The target is an SRPBCC family protein from Cohnella.

Target sequence: MEPGQWRIEAVTIERDADEVYEYAANPANFAEWATSFCLSVRENEAGWSIETTEGEMTLRFAERNPYGIMDHYVASADGPERPNHARVVPFGGGSRVIFTVFQAKDPLDLPLALGCRNVREDLQRLKSVLESEVSEGSRRIGEGKRRKAEDRKG

Starting binder sequence: SENFFKDYAERISENLGDPEKAKAIAEQMYEAFEEQLEKAESVSEKEKKRIKRKLKNSLKAVKKASEDQLKSRAEEFAVRIQSIYENKIKKPSQ

Predicted structure:
């Protein structure tokens, strides 16, 4: 990777963009798809903690928004936040997830080519989880603390 | 070829079908790297500690990998060792 020092990775997901955003931007789901990096995720009083290939880190997602922006930030205990810029947009009858990958400046960090491979694998897993026809019935979305009937309009 | 750690990386790749063996070879690779790192006078003690921490975390991720994660995590681990060796130990004046 010469002067570019960044790449765009992307995946097409045959699901509505709002559905993809709701799943991918929820930190509780991070360990289900970002598996090249994240081993586990835990919520605590300070926010979200993750066990990663680089050790224990914090995880913070961008504020919920209508634009499909699912930027997220990871940090070790004494290090600065490291941004990960991503967005879900409508595309065809489904959606497209776009993820930027920057070359690390520190030689101890992963080379760009491997970072790109990791993001591609994570995006493919995100696609697989959301598009799974075999396991569709096992997907559960718990909304609210109580069962609530949908409003009906006639 | 001539890169000692490249041979370890190839042996890990050749043994991905036997996860426990691949993980054991990865551990041996780390031990060999740690020996070289400790001899490296061009690397500060602070930097040696940071390098070891990063590689131990990566090795831990390999050892915890499921069958479908092992290849990717093992390749990452091997690349990290090779890159650090080349940039911090083999060519310290750069």
């Amino acid at each position: 990777m010469e002067p570019g020092q960044w790449r765009i990775e992307a995946v097409t997901i045959e699901r509505d963009a709002d559905e993809v955003y709701e799943y991918a931007a929820n930190p509780a789901n991070f360990a289900e798809w970002a598996t090249s990096f994240c081993l586990s995720v835990r919520e605590n009083e300070a926010g979200w903690s993750i066990e990663t290939t680089e050790g224990e880190m914090t995880l913070r997602f961008a504020e919920r928004n209508p634009y499909g922006i699912m930027d997220h930030y990871v940090a070790s205990a004494d290090g600065p936040e490291r941004p990960n810029h991503a967005r879900v947009v409508p595309f065809g009858g489904g959606s497209r997830v776009i993820f930027t990958v920057f070359q690390a400046k520190d030689p101890l960090d992963l080379p760009l080519a491997l970072g790109c491979r990791n993001v591609r694998e994570d995006l493919q897993r995100l696609k697989s989880v959301l598009e799974s026809e075999v396991s569709e019935g096992s997907r559960r979305i718990g909304e609210g603390k109580r069962r609530k009937a949908e409003d009906r309009k006639g | 070829s001539e890169n000692f750690f490249k041979d370890y990386a190839e042996r890990i790749s050749e043994n991905l079908g036997d996860p426990e063996k691949a993980k054991a070879i990865a551990e041996q690779m780390y031990e060999a790297f740690e020996e070289q790192l400790e001899k490296a006078e061009s690397v500060s003690e602070k930097e040696k500690k940071r390098i070891k921490r990063k590689l131990k975390n990566s090795l831990k991720a390999v050892k915890k990998a499921s069958e479908d994660q092992l290849k990717s995590r093992a390749e990452e681990f091997a690349v990290r060792i090779q890159s650090i060796y080349e940039n911090k130990i083999k060519k310290p004046s750069q």

All the structures and outcomes described here are computed predictions, and none comes from an experiment.

The first step is N57R + R73K. In the binder's third helix, Asn57 hydrogen-bonds to the backbone of target Glu54 and rests against Gly55. In its fourth, Arg73 bonds to the backbone of target Thr35 and leans on Leu39. The pair is predicted to diminish binding sharply. The model cannot place this binder reliably, so there are no contacts to explain why, and the starting design remains the parent.

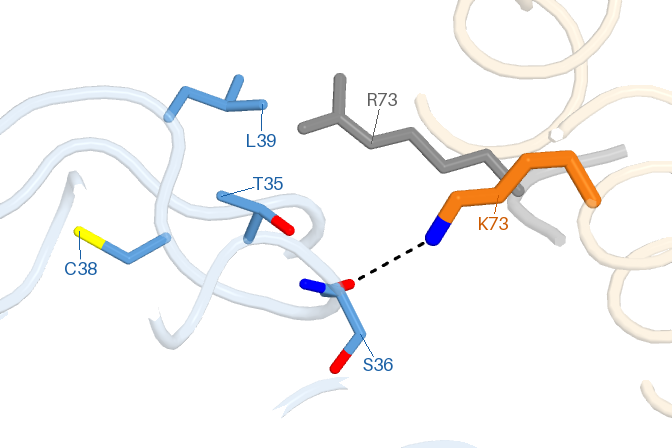
R73K near target Thr35, Ser36, Cys38 and Leu39, with the old side chain gray, the new one orange and target residues blue. Dashes in these pictures mark polar contacts in a single prediction; the text follows the consensus of the predictions, so the two can differ.

N57Q + R80F lengthens Asn57 and replaces the fourth helix's Arg80, which forms a salt bridge with target Glu54, bonds to the Leu108 backbone and touches Leu110. The predicted effect is strongly negative. Phe80 lies along target residues 108 to 110, but both positions lose their polar links, and the backbone hydrogen bond between binder Ser58 and target Thr53 disappears. Either mutation could be responsible.

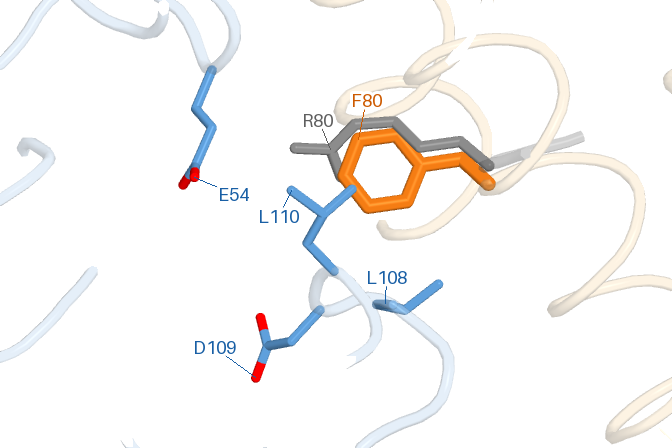
R80F with target Glu54, Leu108, Asp109 and Leu110.

A61M enlarges a small third-helix residue that sits against target Leu39 and Thr53. It is expected to hurt considerably. Methionine keeps those neighbors, but binder Asn57 and Ser58 lose their hydrogen bonds to the target backbone. The extra bulk probably props the helix away from the loop that holds them.

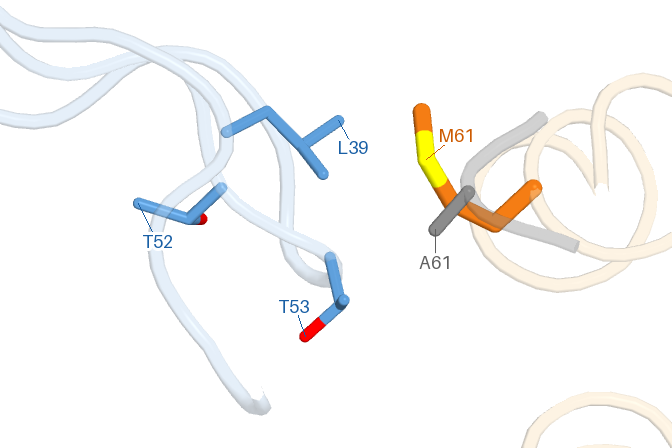
A61M with target Leu39, Thr52 and Thr53.

A61E + R80L puts a charge at that same alanine and removes the arginine that pairs with target Glu54. By the model, this design is far less likely to bind, and it finds no dependable docking position. A carboxylate may be hard to accommodate beside target Leu39, though the mutations are not tested separately.

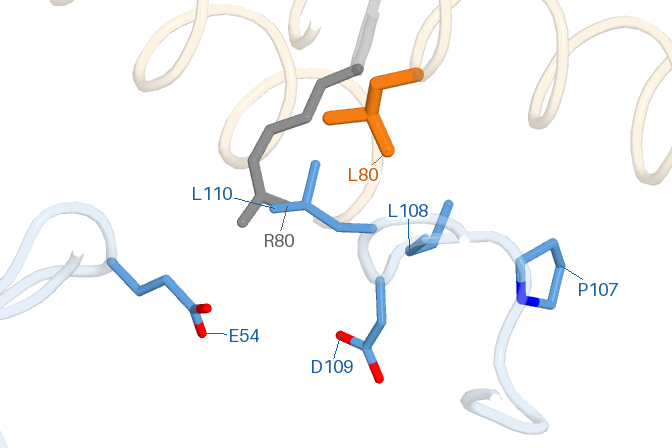
R80L with target Glu54 and the loop from Pro107 to Leu110.

R73Q + I84T changes the binder's link to target Thr35 and Leu39, along with a fourth-helix isoleucine touching target Leu108. The result is predicted to bind much more weakly. Thr84 still meets Leu108, but Gln73 only grazes the target, and the salt bridge from binder Asp68 to target Arg125 is lost. Glutamine may lack the reach needed here, though Thr84 could share the blame.

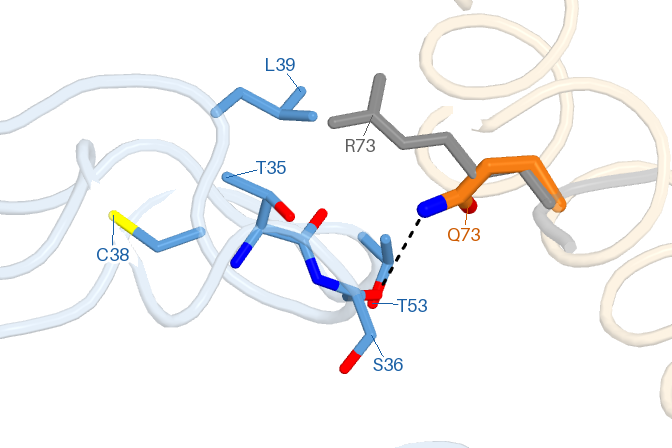
R73Q with target Thr35, Ser36, Cys38, Leu39 and Thr53.

R80L + S83Q removes Arg80's polar links to target Glu54 and Leu108 and extends Ser83, a turn along the helix, which only brushes target Pro107. This step is predicted to boost binding, and it becomes the parent. Leu80 rests on target Leu110, while Gln83 hydrogen-bonds to the backbone of Pro107 and Asp109. A greasy contact beside a longer hydrogen-bond donor seems to suit this loop, although neither mutation can be credited alone.

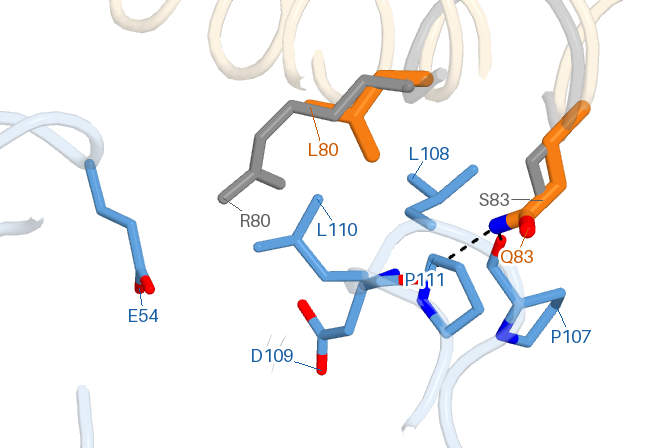
R80L + S83Q with target Glu54 and the loop from Pro107 to Pro111.

R53A trims a third-helix arginine that makes only glancing contact with target Asp78. Predicted binding is essentially unchanged, and the parent stays. Ala53 has no lasting contact with the target, which suggests that the arginine adds little.

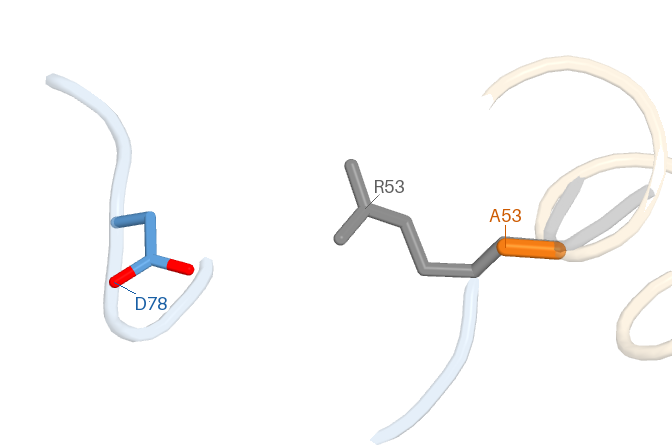
R53A with target Asp78.

K64N + I84L alters the third helix's Lys64, which lies against target Leu39 and pairs with Glu51, and reshapes the isoleucine beside target Leu108. The predicted effect is heavily negative. Leu84 keeps its contact, whereas Asn64 falls out of touch with the target. Losing the lysine's length and charge is a plausible cause, but the new shape at 84 may matter too.

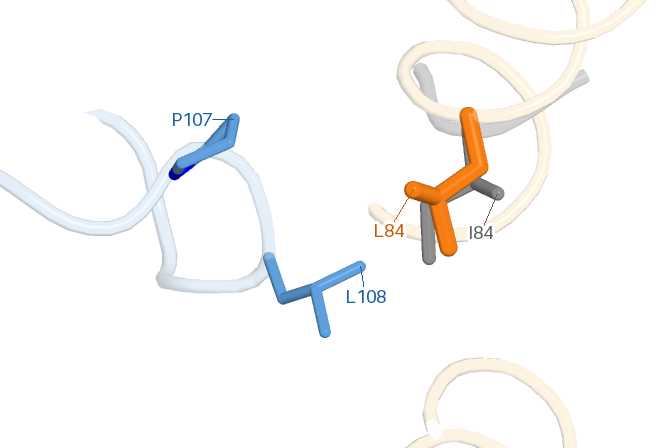
I84L with target Pro107 and Leu108.

R50L + V79D replaces the third helix's Arg50, which pairs with target Asp106 and touches Leu108, and the fourth helix's Val79, which nestles against target Pro111 and Leu114. The combination is expected to hurt badly. Leu50 loses contact, Asp79 hardly reaches Leu114, and binder Gln83 gives up its backbone bonds. A charge facing a nonpolar patch is the likelier culprit, though this step cannot isolate it.

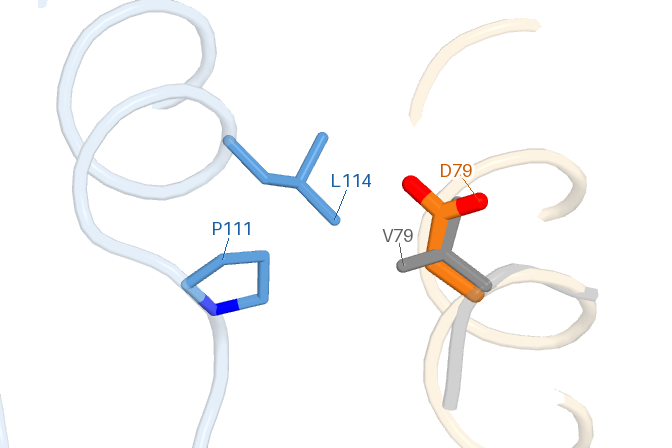
V79D with target Pro111 and Leu114.

L80D swaps the leucine resting on target Leu110 for an acid. Binding is predicted to diminish steeply. Asp80 only skims target Leu108 and Leu110, binder Gln83 loses its hydrogen bonds, and binder Lys54 parts from target Asp109. A negative charge is probably unwelcome among these leucines and so near an acidic target residue.

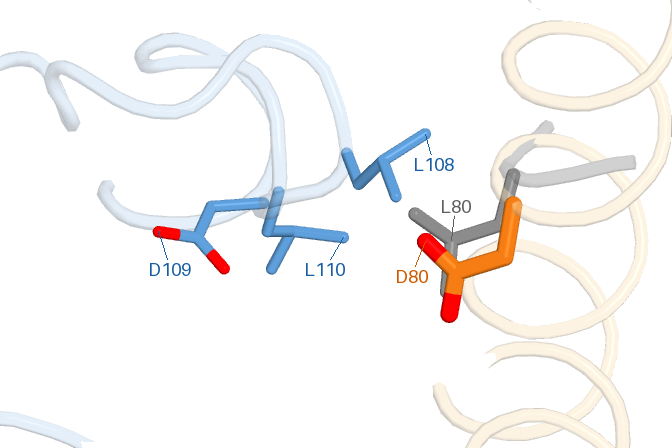
L80D with target Leu108, Asp109 and Leu110.

K64H changes only the lysine that spans target Leu39 and Glu51. The design is predicted to bind more weakly. Histidine holds neither partner, and new contacts elsewhere do not make up for it. Being shorter and mostly uncharged, it appears to share asparagine's shortcomings here.

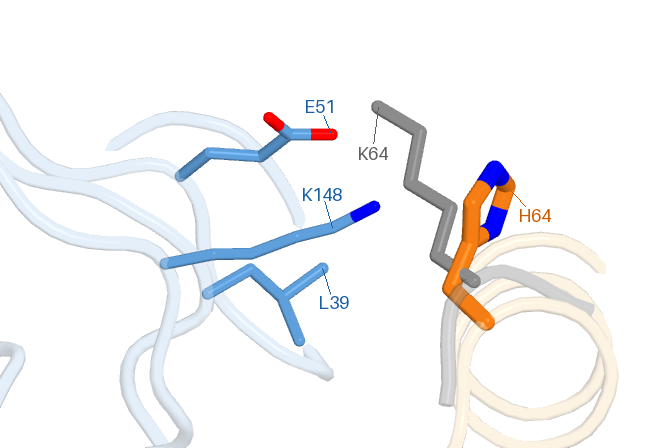
K64H with target Leu39, Glu51 and Lys148.

R50M again removes the arginine beside target Asp106 and Leu108. The predicted effect is neutral, so the parent is kept. Met50 makes no steady contact, while binder Lys54 gains a bond to the target Leu108 backbone. This salt bridge looks dispensable, which adds to the suspicion that V79D drove the earlier loss.

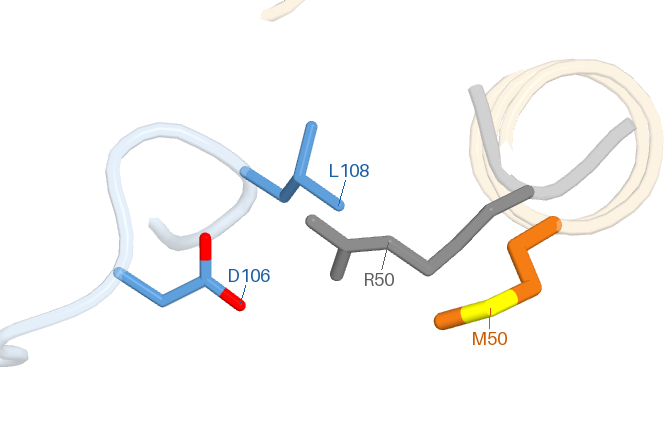
R50M with target Asp106 and Leu108.

K64Q + E76A takes away Lys64's bridge to target Glu51 and shortens the fourth helix's Glu76, which touches target Leu110 and hydrogen-bonds to Asn118. By the model, the design is less likely to bind. Gln64 makes only faint contact with Leu39 and Glu51, and Ala76 retains just Leu110. Each position gives up a polar interaction, so both may contribute.

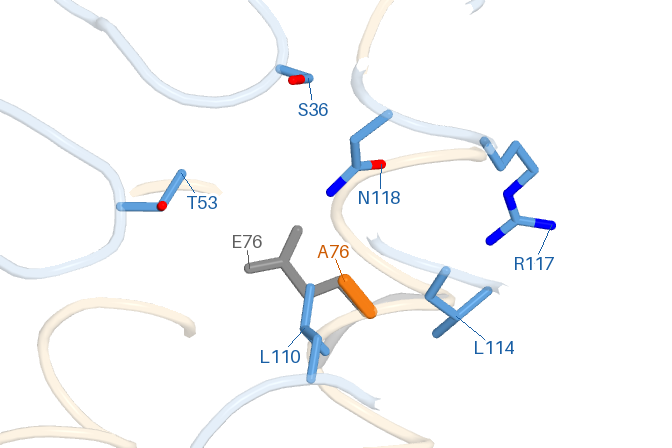
E76A with target Ser36, Thr53, Leu110, Leu114, Arg117 and Asn118.

E76D shortens the same glutamate, beside target Leu110 and Asn118, by one carbon. It is expected to help, and this design takes over as the parent. Asp76 preserves both contacts and adds a salt bridge to target Arg117, while binder Leu80 now also meets Asp109. The shorter side chain seems to hold its charge where the arginine and asparagine can both use it.

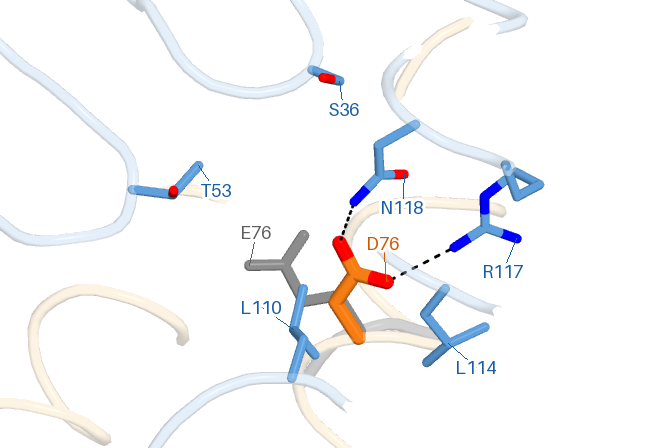
E76D with target Ser36, Thr53, Leu110, Leu114, Arg117 and Asn118.

D76Q replaces that aspartate, with its links to target Arg117 and Asn118, by a longer, neutral amide. The predicted effect is negative. Gln76 finds the backbone of target Ser36 and still touches Leu110 and Asn118, but both of the earlier polar links are gone. Binder Lys71 also comes close to Arg117, a likely repulsion that may add to the cost.

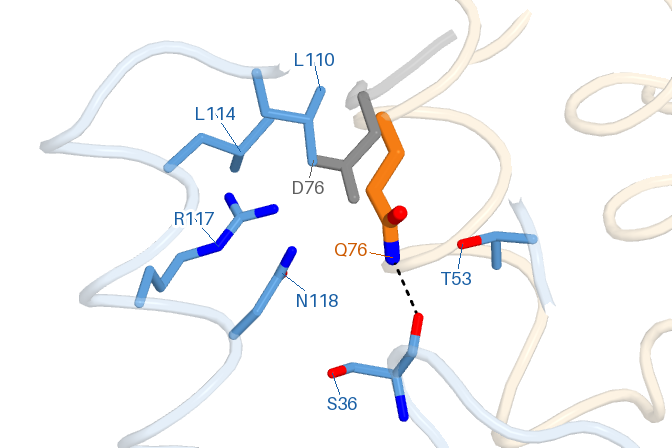
D76Q with target Ser36, Thr53, Leu110, Leu114, Arg117 and Asn118.

L80M exchanges the leucine against target Asp109 and Leu110 for a more flexible nonpolar residue. Predicted binding stays about level, and Leu80 is retained. Methionine still touches Leu110, so this site apparently accepts either greasy side chain.

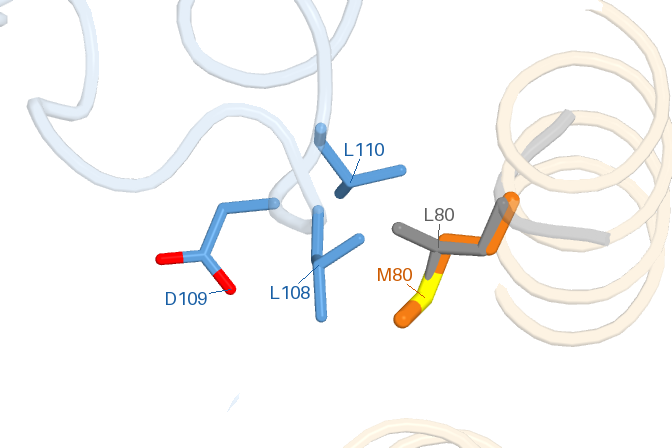
L80M with target Leu108, Asp109 and Leu110.

D76S puts a small hydroxyl in place of the carboxylate that engages target Arg117 and Asn118. The design is predicted to bind more weakly. Ser76 touches Leu110 and hydrogen-bonds to Arg117, but the salt bridge and the bond to Asn118 are lost. Taken with the glutamine and glutamate results, this suggests that both charge and length count.

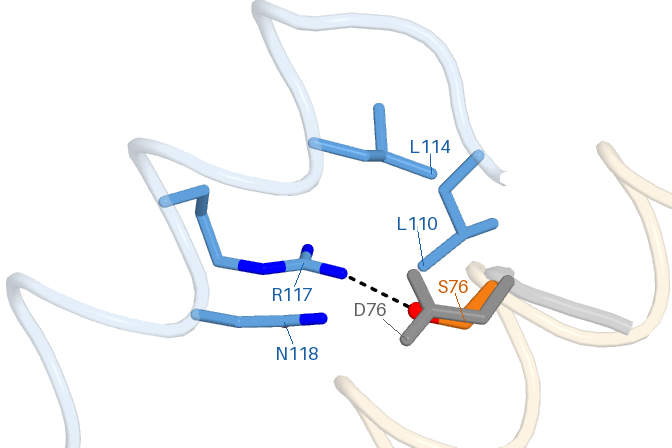
D76S with target Leu110, Leu114, Arg117 and Asn118.

N57A + P92A removes the asparagine bonded to the target Glu54 backbone, plus a binder loop proline that has no regular contact with the target. The model predicts little difference in binding, and the parent stands. Ala57 still touches Glu54, Ala92 stays clear, and binder Lys54 gains a salt bridge to that glutamate, perhaps offsetting the missing hydrogen bond.

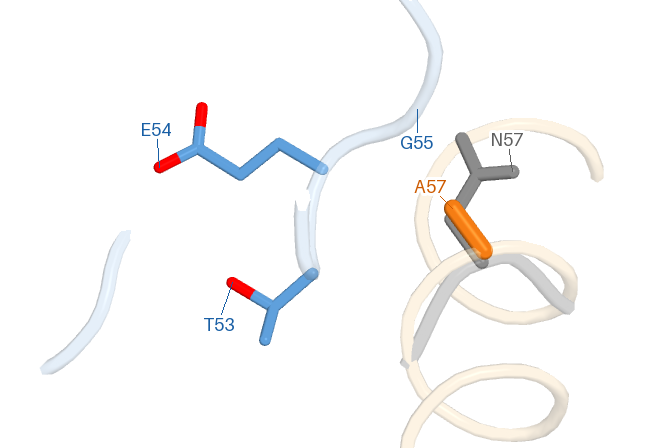
N57A with target Thr53, Glu54 and Gly55.

The best design overall carries E76D + R80L + S83Q. It has a confidently modelled interface and is predicted to bind much more tightly than the starting design.

Final binder sequence: SENFFKDYAERISENLGDPEKAKAIAEQMYEAFEEQLEKAESVSEKEKKRIKRKLKNSLKAVKKASEDQLKSRAEDFAVLIQQIYENKIKKPSQ

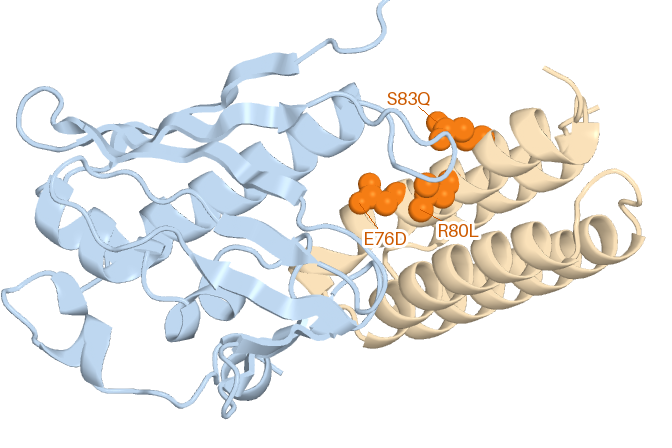
The final complex, with the target pale blue, the binder pale orange and the side chains that differ from the start as orange spheres.

For this target, the predictions favor a fourth helix that combines nonpolar contact with well-placed polar groups. Binder position 76 does best as aspartate, facing target Arg117 and Asn118. Position 80 suits leucine or methionine against target Leu110, together with Gln83 bonding to the loop backbone. Val79 covers target Pro111 and Leu114, and Ile84 meets Leu108. These two and Arg73 seem worth keeping, although they were only changed alongside other residues.

On the third helix, the model prefers a small residue at 61, which leaves Ser58 close to the target backbone, and a long, positive lysine at 64 for target Leu39 and Glu51. Position 50 tolerates methionine, and 53 and apparently 57 tolerate alanine. The changes to avoid are bulk at 61, shorter or neutral replacements at 64, loss of the charge at 76, and an acid at 80 or, probably, at 79.